# Side-chain swaps in a minibinder against N-methylglutamate synthase subunit B

Target, N-methylglutamate synthase subunit B from Actinomycetota (possibly one domain of it): MAEVTLDADRLGIRGLNTALHAVPAGAHVRVLNPRGRHNLAVGLRERVTVDIAGPCGHYLGGLGARAEITVRGPVGRGVGENLMSGGIRVRGDAGSGAAAAARGGTIAISGDCDSGAGIALAGGTLAIAGNAGPYCGRAARSGVILVCGDAGPGLGDALVDAVIYVGGRIAGLGEGALAAEPDENDLTAAKLIAATCGFDHVNPENLTKVTSVRYRPRLLTGRRASGRPPVPGRLSAASA

Starting design, a 74-residue minibinder: MKELIKLLKEVIENPDATKEEILEVLKKVIREVKKDYPEDVVNVMISFVEEMDEEELMLKAELYYVFLKELEKE

Folding the sequences together gives this model.
Amino acid sequence: MAEVTLDADRLGIRGLNTALHAVPAGAHVRVLNPRGRHNLAVGLRERVTVDIAGPCGHYLGGLGARAEITVRGPVGRGVGENLMSGGIRVRGDAGSGAAAAARGGTIAISGDCDSGAGIALAGGTLAIAGNAGPYCGRAARSGVILVCGDAGPGLGDALVDAVIYVGGRIAGLGEGALAAEPDENDLTAAKLIAATCGFDHVNPENLTKVTSVRYRPRLLTGRRASGRPPVPGRLSAASA
Amino acid sequence: MKELIKLLKEVIENPDATKEEILEVLKKVIREVKKDYPEDVVNVMISFVEEMDEEELMLKAELYYVFLKELEKE
Repeated sequence: MAEVTLDADRLGIRGLNTALHAVPAGAHVRVLNPRGRHNLAVGLRERVTVDIAGPCGHYLGGLGARAEITVRGPVGRGVGENLMSGGIRVRGDAGSGAAAAARGGTIAISGDCDSGAGIALAGGTLAIAGNAGPYCGRAARSGVILVCGDAGPGLGDALVDAVIYVGGRIAGLGEGALAAEPDENDLTAAKLIAATCGFDHVNPENLTKVTSVRYRPRLLTGRRASGRPPVPGRLSAASA
Repeated sequence: MKELIKLLKEVIENPDATKEEILEVLKKVIREVKKDYPEDVVNVMISFVEEMDEEELMLKAELYYVFLKELEKE
């Protein structure tokens, strides 16, 4: 098991990313002096653990798979954009577009997110311990978003099959979004997400579930069990 | 893929690249990388990119360049 320390001041962002891509699977990497640099730890495809000691800029951990990244500080726009698997933990606030278009994995933000958190989410989990700005979950196709705090206006605008849980107040729903009471499975899922992300302040009694008005669970989509009865039997003319 | 990597490198390395030139390359890359995504999701992503300023477009081009270079190694 390799343990490696990389210094972004010495390597620069290009050298740092090159070094991160060269470490063997299973390595533990500590990154010093990120200093708000952009595109840090992008495109990682191996199971490595990366601990970044300070603030990062835009697109931290983007296009990643398998890696587990922790940032000890805030990040800029687009954290975990297009994440495919693995995890990103931010010990601070995140800018706009957190987890944009992610397809899998988990992105956990200990602070607040700005606008567009979870935009176009296509799988995986985005968990926010604090507040989410406007348009959280906009156009999200699949996956789960947990907001432990308040959510801004436009929540779930153009939402498809993703599910959003909000523990605080919702300033306003976006077009096509519907708020409902969570069932027992929802409460279990939200608690599991919070526990996995190290968020222990979720109050299940206050949780709101937000889905598309046309929401269908993935396992039931396209099946007769999706609740659509067959067309009543008339003579065969109804089939023409 | 190699053509998209080449286009990305050209705009990244061109200090005179215009916003429009970077955007057109990014649109091609996004459509290829996300060809298995529903069209309406890709359209939303493209509309978001169309609102970015030149600096943010360049950062996103650099992100996709790294990603495609990693895919080329596989």

The site lies mostly on loops of the target. The binder's fourth helix runs across target Val42, Tyr59, Leu63 and Met84, with Arg45, Arg77 and Glu81 nearby. Its third helix and the preceding loop face target Ala101, Arg103, Ala122 and Arg141.

All structures and binding outcomes here are computed predictions, with no experimental measurements behind them. Each trial starts from the best design so far and is compared with it.

## Trial 1: K60F

Binder Lys60, in the fourth helix, lies against target Tyr59 and forms a salt bridge with Glu81. Should the binder carry K60F, its predicted affinity falls, so the starting design stays. The variant has no reliable pose to inspect, but phenylalanine cannot pair with a carboxylate, which may explain the loss.

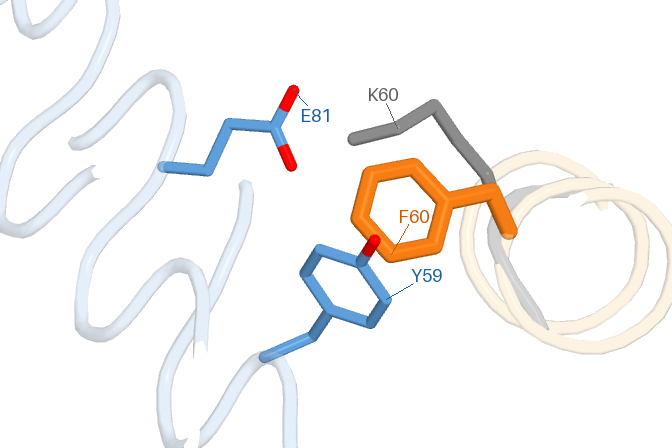
K60F near target Tyr59 and Glu81, with the variant laid onto the earlier pose and the old side chain gray, the new one orange and target residues blue. Throughout, dashed lines are the polar contacts of just the one model drawn; a bond that most other predictions lack is treated as absent in the text.

## Trial 2: L63M + E74A

Binder Leu63 sits among target Val42, Tyr59, Gly62 and Leu63, while the binder's last residue, Glu74, forms a salt bridge with Arg45. If the binder takes on L63M + E74A, its modelled engagement is enhanced, and both swaps are carried forward.

Met63 keeps the same four neighbors, and Ala74 only grazes Arg45. Elsewhere, binder Tyr37 gains a hydrogen bond to target Asn82, Asp40 a salt bridge with Arg141, and Phe67 a contact with Gly43. Flexible methionine may fit the hydrophobic patch better than branched leucine, though this trial cannot separate the two swaps.

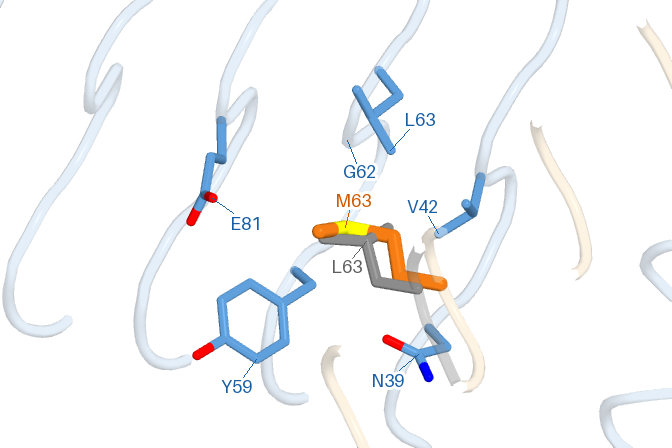
L63M among target Val42, Tyr59, Gly62 and Leu63.

## Trial 3: E62D + A74I

Binder Glu62, in the fourth helix, only brushes target Arg14 and Asn39, as Ala74 does Arg45. If E62D + A74I goes ahead, the best design so far is about matched in predicted binding, and it stays.

Asp62 forms a salt bridge with Arg14 and a hydrogen bond to Asn39, and Ile74 rests against Arg45. These contacts may be too exposed to add much, since water competes for polar groups.

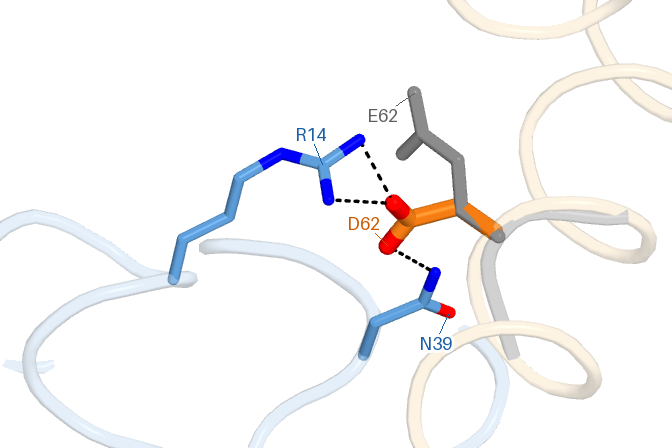
E62D beside target Arg14 and Asn39.

## Trial 4: Y64G

Binder Tyr64, in the fourth helix, leans on target Leu63. The predicted grip of the Y64G variant loosens, and the swap is dropped. No dependable pose emerges. Glycine removes the ring and tends to destabilize helices, and either effect could contribute.

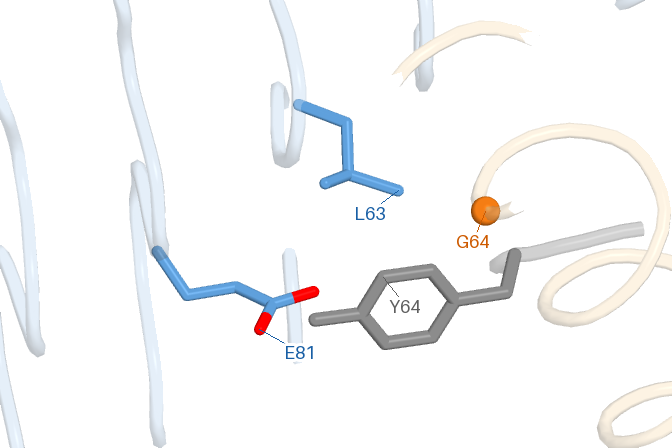
Y64G near target Leu63 and Glu81.

## Trial 5: V66I

Binder Val66, further along that helix, touches target Val42. Should the binder carry V66I, its predicted affinity rises sharply, making this the best design so far.

Ile66 keeps Val42 and also reaches target Asn17. Its extra carbon probably fills spare room, and isoleucine suits a helix somewhat better than valine. The gain comes although binder Glu56 loses its hydrogen bond to target Tyr59, Met63 leaves Gly62, and Phe67 leaves Gly43.

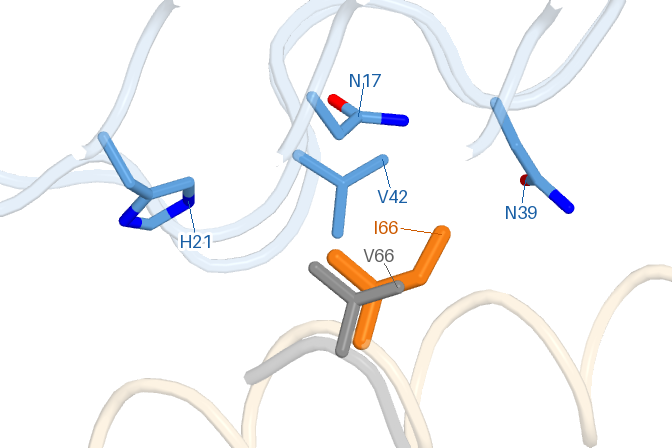
V66I with target Asn17, His21, Asn39 and Val42.

## Trial 6: M45A + Y64I

Binder Met45, in the third helix, contacts target Ala101, and Tyr64 contacts target Leu63. If the binder takes on M45A + Y64I, its modelled engagement is severely impaired, and neither swap is kept.

Ala45 makes no lasting contact, and Ile64 scarcely reaches Leu63. Binder Tyr37 trades its hydrogen bond to the target's Ala101 backbone for one to Arg103, and Glu56 regains its bond to Tyr59. Both new side chains seem too short for their sites, but their shares of the loss are unknown.

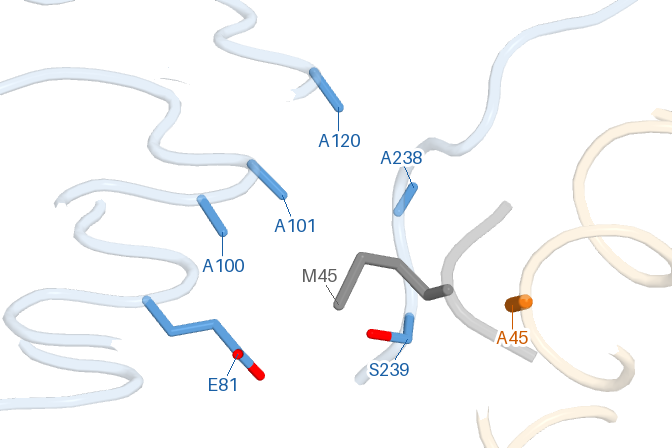
M45A near target Glu81, Ala100, Ala101 and Ala120.

## Trial 7: Y37L + P38L

In the loop before the third helix, binder Tyr37 hydrogen-bonds to the backbone of target Ala101 and nestles against Ala101, Arg103 and Ala122. Binder Pro38 touches Arg141. If Y37L + P38L goes ahead, the best design so far remains the better predicted binder.

Leu38 still touches Arg141, but Leu37 retains only Arg103. Losing the tyrosine's ring and hydroxyl is a plausible cause, though removing proline may also relax the loop.

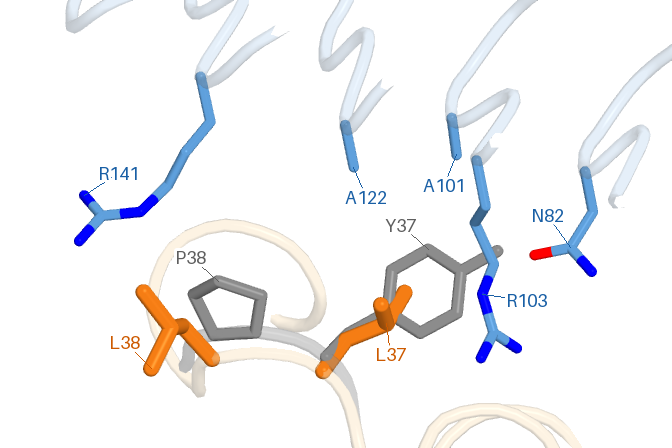
Y37L + P38L facing target Ala101, Arg103, Ala122 and Arg141.

## Trial 8: M63L

Binder Met63 now contacts target Val42, Tyr59 and Leu63, and this swap restores the original leucine. The predicted grip of the M63L variant loosens greatly, so methionine stays.

The variant finds no trustworthy pose. This single swap shows that Met63 matters in the present design, perhaps because an unbranched chain settles between the target's side chains more easily.

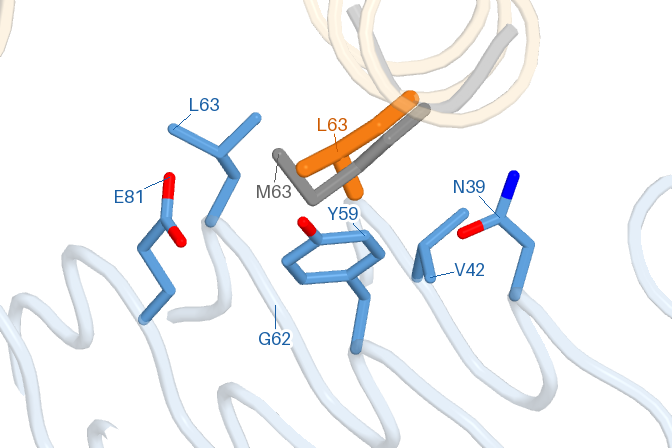
M63L among target Val42, Tyr59, Gly62 and Leu63.

## Trial 9: K60F + Y65N

Binder Lys60 still meets target Tyr59 and Glu81, and Tyr65, in the same helix, lies against target Arg14. Should the binder carry K60F + Y65N, its predicted affinity falls steeply, and the pair is discarded.

Phe60 touches target Tyr59 and Leu63 without the salt bridge, and Asn65 has no stable partner. The pose shifts: binder Tyr37 gives up its Ala101 hydrogen bond and Arg103 contact for target Ala120 and Arg141, while Pro38 loses Arg141. Hydrophobic contact at position 60 apparently cannot make up for what the pair removes.

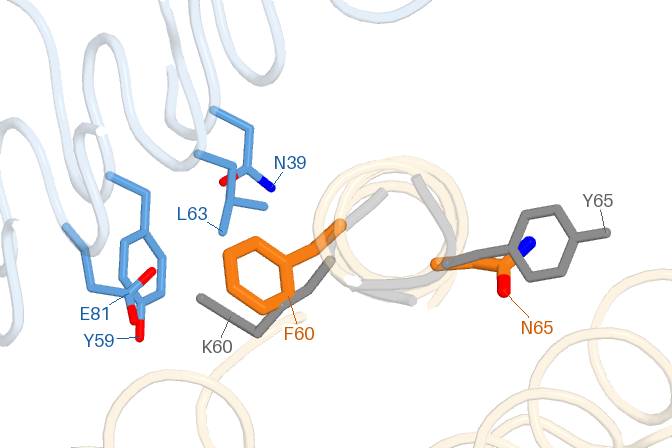
K60F + Y65N near target Tyr59, Leu63 and Glu81, with the old binder laid onto the new pose.

## Trial 10: E51K

Binder Glu51, in the third helix, has no consistent contact with the target. If the binder takes on E51K, its modelled engagement is roughly preserved, and the swap is not adopted. Lys51 also stays clear of the target, which probably explains why reversing the charge matters so little.

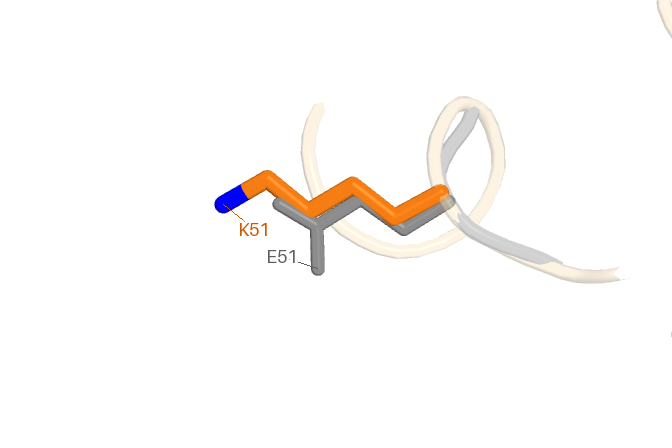
E51K, with no target residue close enough to draw.

## Trial 11: E56Y + M63Q

Binder Glu56, in the fourth helix, forms a salt bridge with target Arg77, and Met63 occupies the Val42, Tyr59 and Leu63 patch. If E56Y + M63Q goes ahead, the best design so far is predicted to bind far better, and it stays.

The variant adopts a different pose. Tyr56 meets target Asn39 and Val42, while Gln63 touches target Leu63 and Met84 and hydrogen-bonds to the Leu63 backbone. Losing a charge pair and making a hydrophobic contact polar could each undermine the original arrangement.

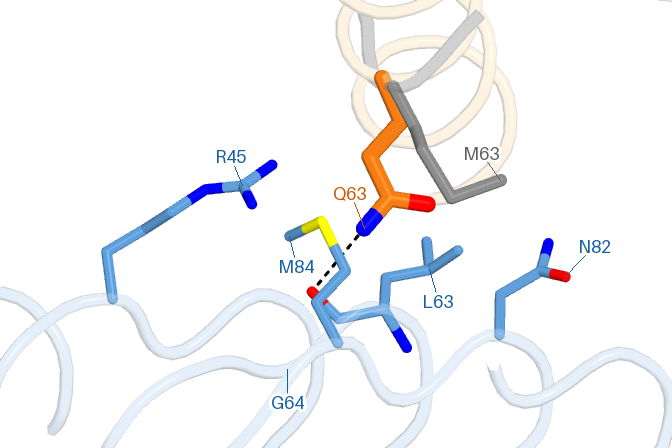
M63Q near target Leu63 and Met84, with the old binder laid onto the new pose.

## Trial 12: K60R + I66K

Binder Lys60 contacts target Tyr59 and Glu81, and Ile66 contacts Asn17 and Val42. The predicted grip of the K60R + I66K variant neither tightens nor loosens appreciably, so the pair is not kept.

The binder docks differently. Arg60 bridges to target Glu81, hydrogen-bonds to Asn39 and touches Val42 and Leu63, while Lys66 just skims His21 and Arg45. The new contacts may offset the lost ones, so the tie says little about either swap in the original pose.

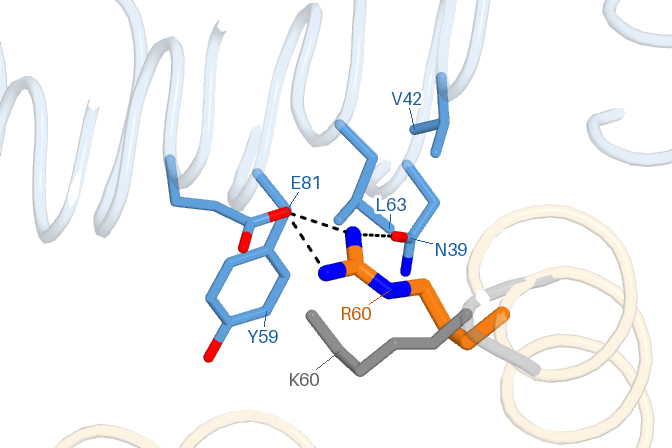
K60R near target Asn39, Val42, Leu63 and Glu81, with the old binder laid onto the new pose.

## Trial 13: E24D + E70G

Binder Glu24, in the second helix, makes no regular target contact, and Glu70, late in the fourth, rests on target His21. Should the binder carry E24D + E70G, its predicted affinity holds about steady, and the best design so far stays.

Asp24 remains unengaged, and Gly70 has only marginal contact with His21 and Arg45. Binder Glu13 gains a salt bridge with target Arg14, while Val44 loses Ala139. The His21 contact seems dispensable, or its loss is offset.

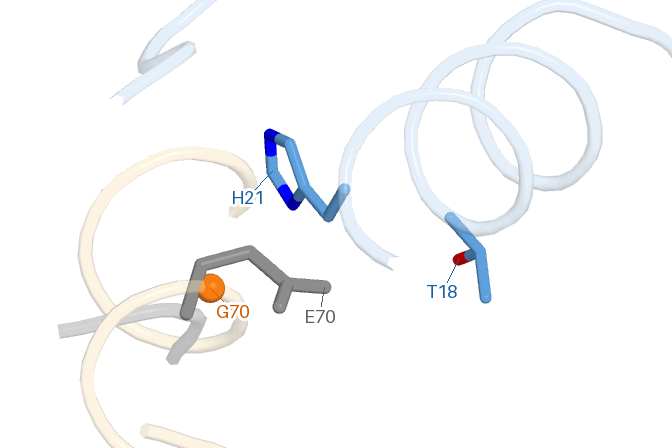
E70G near target Thr18 and His21.

## Trial 14: K60R

Arginine alone now replaces binder Lys60, the partner of target Tyr59 and Glu81. If the binder takes on K60R, its modelled engagement is heavily impaired, so lysine stays.

Arg60 keeps both the Tyr59 contact and the salt bridge, so the contacts do not explain the loss. Its broader tip may fit this pose poorly, whereas the variant that also carried I66K docked another way.

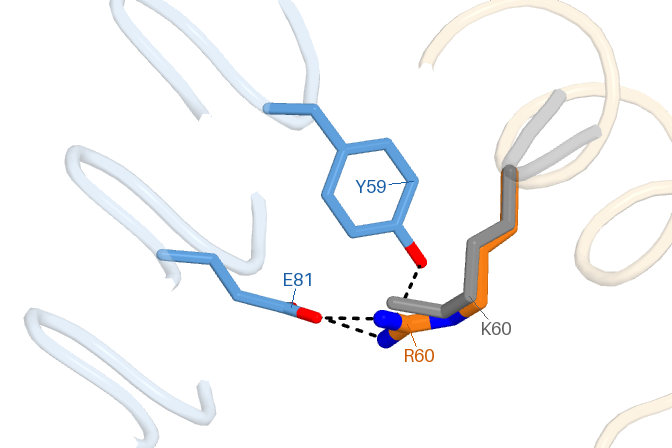
K60R beside target Tyr59 and Glu81.

## Trial 15: Y37M + E56Y

Binder Tyr37 engages target Ala101, Arg103 and Ala122, and Glu56 pairs with Arg77. If Y37M + E56Y goes ahead, the best design so far remains much the better predicted binder.

The pose shifts, leaving Met37 against target Ala120 and Tyr56 against His38, Asn39 and Tyr59. Binder Glu51 picks up the Arg77 salt bridge and Met52 reaches Tyr59, but Pro38, Asp40 and Val41 all lose target Arg141. The swaps probably remove polar anchors from both halves of the interface, and neither can be singled out.

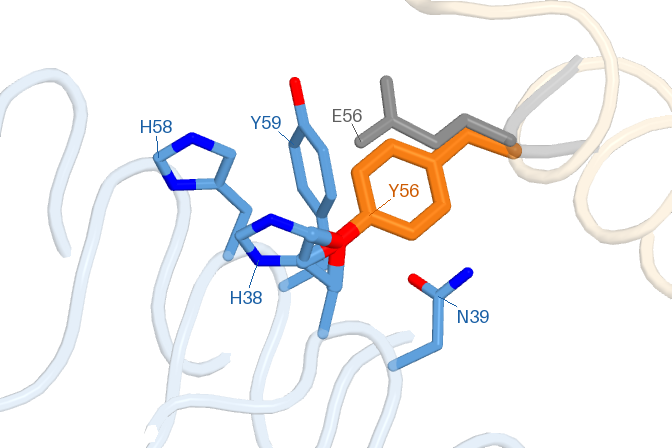
E56Y near target His38, Asn39, His58 and Tyr59, with the old binder laid onto the new pose.

## Trial 16: M63V + Y65F

Binder Met63 sits against target Val42, Tyr59 and Leu63, and Tyr65 against Arg14. The predicted grip of the M63V + Y65F variant loosens drastically, and both swaps are dropped.

No pose is credible enough to read. Short, branched valine is a reasonable suspect given the leucine result, but the missing hydroxyl at position 65 may contribute.

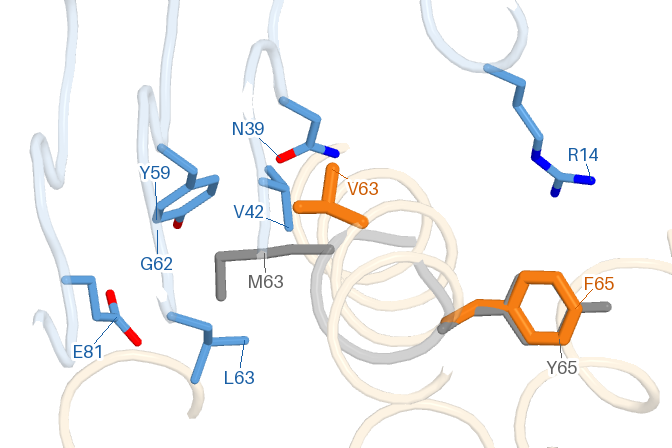
M63V + Y65F near target Arg14, Val42, Tyr59 and Leu63, with the variant laid onto the earlier pose.

## Trial 17: K34M + F67Y

Binder Lys34, in the second helix, hydrogen-bonds to target Asn82, and Phe67, in the fourth, lies against target Leu63 and Met84. Should the binder carry K34M + F67Y, its predicted affinity rises, and both swaps are kept.

Met34 only lightly touches Asn82 and Ala101. Tyr67 keeps both hydrophobic partners and adds target Gly43, while binder Val41 gains Ala122. Broader packing may outweigh the lost hydrogen bond, though neither swap is tested alone.

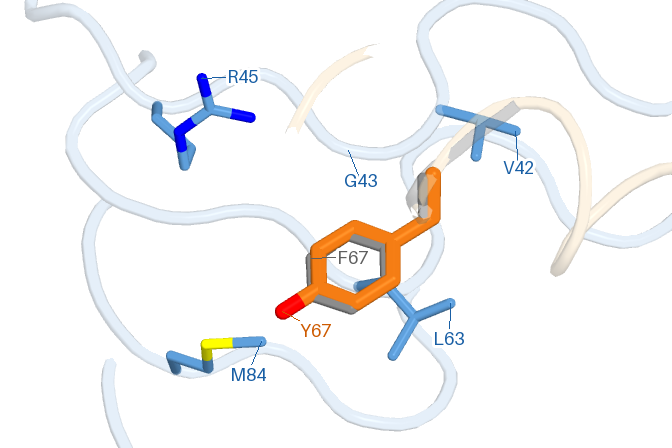
F67Y with target Gly43, Leu63 and Met84.

## The resulting design

The overall best carries K34M + L63M + V66I + F67Y + E74A. It is predicted to bind far better than the start, with a confidently modelled interface.

Final sequence: MKELIKLLKEVIENPDATKEEILEVLKKVIREVMKDYPEDVVNVMISFVEEMDEEELMLKAEMYYIYLKELEKA

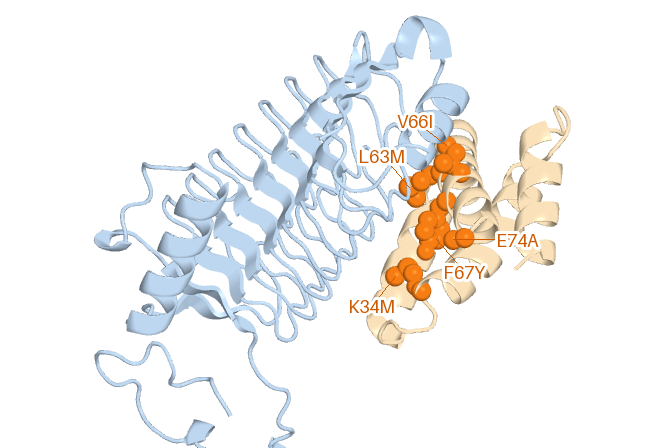
The final complex, with the target pale blue, the binder pale orange and side chains that differ from the start as orange spheres.

## What this target wants

The predictions favor a closely fitted hydrophobic face on the binder's fourth helix. Single swaps support methionine at 63 against target Val42, Tyr59 and Leu63, isoleucine at 66 reaching Asn17 and Val42, and tyrosine over glycine at 64. An aromatic ring at 67 covers target Leu63 and Met84, with tyrosine favored alongside Met34.

Beside this face, they favor lysine at binder position 60, paired with target Glu81. Paired swaps also suggest keeping binder Glu56 for target Arg77, Tyr65, Met45 against Ala101, and Tyr37 for its hydrogen bond to the Ala101 backbone. Binder Pro38, Asp40 and Val41 complete that half of the interface around target Arg141.

The predictions disfavor branched or polar replacements for binder Met63, smaller residues at 64, and phenylalanine or arginine alone at 60. Binder positions 24, 51, 62, 70 and 74 appear tolerant of the swaps tried. Extra salt bridges at the rim offer little predicted benefit, and even a conservative swap at the center can be costly.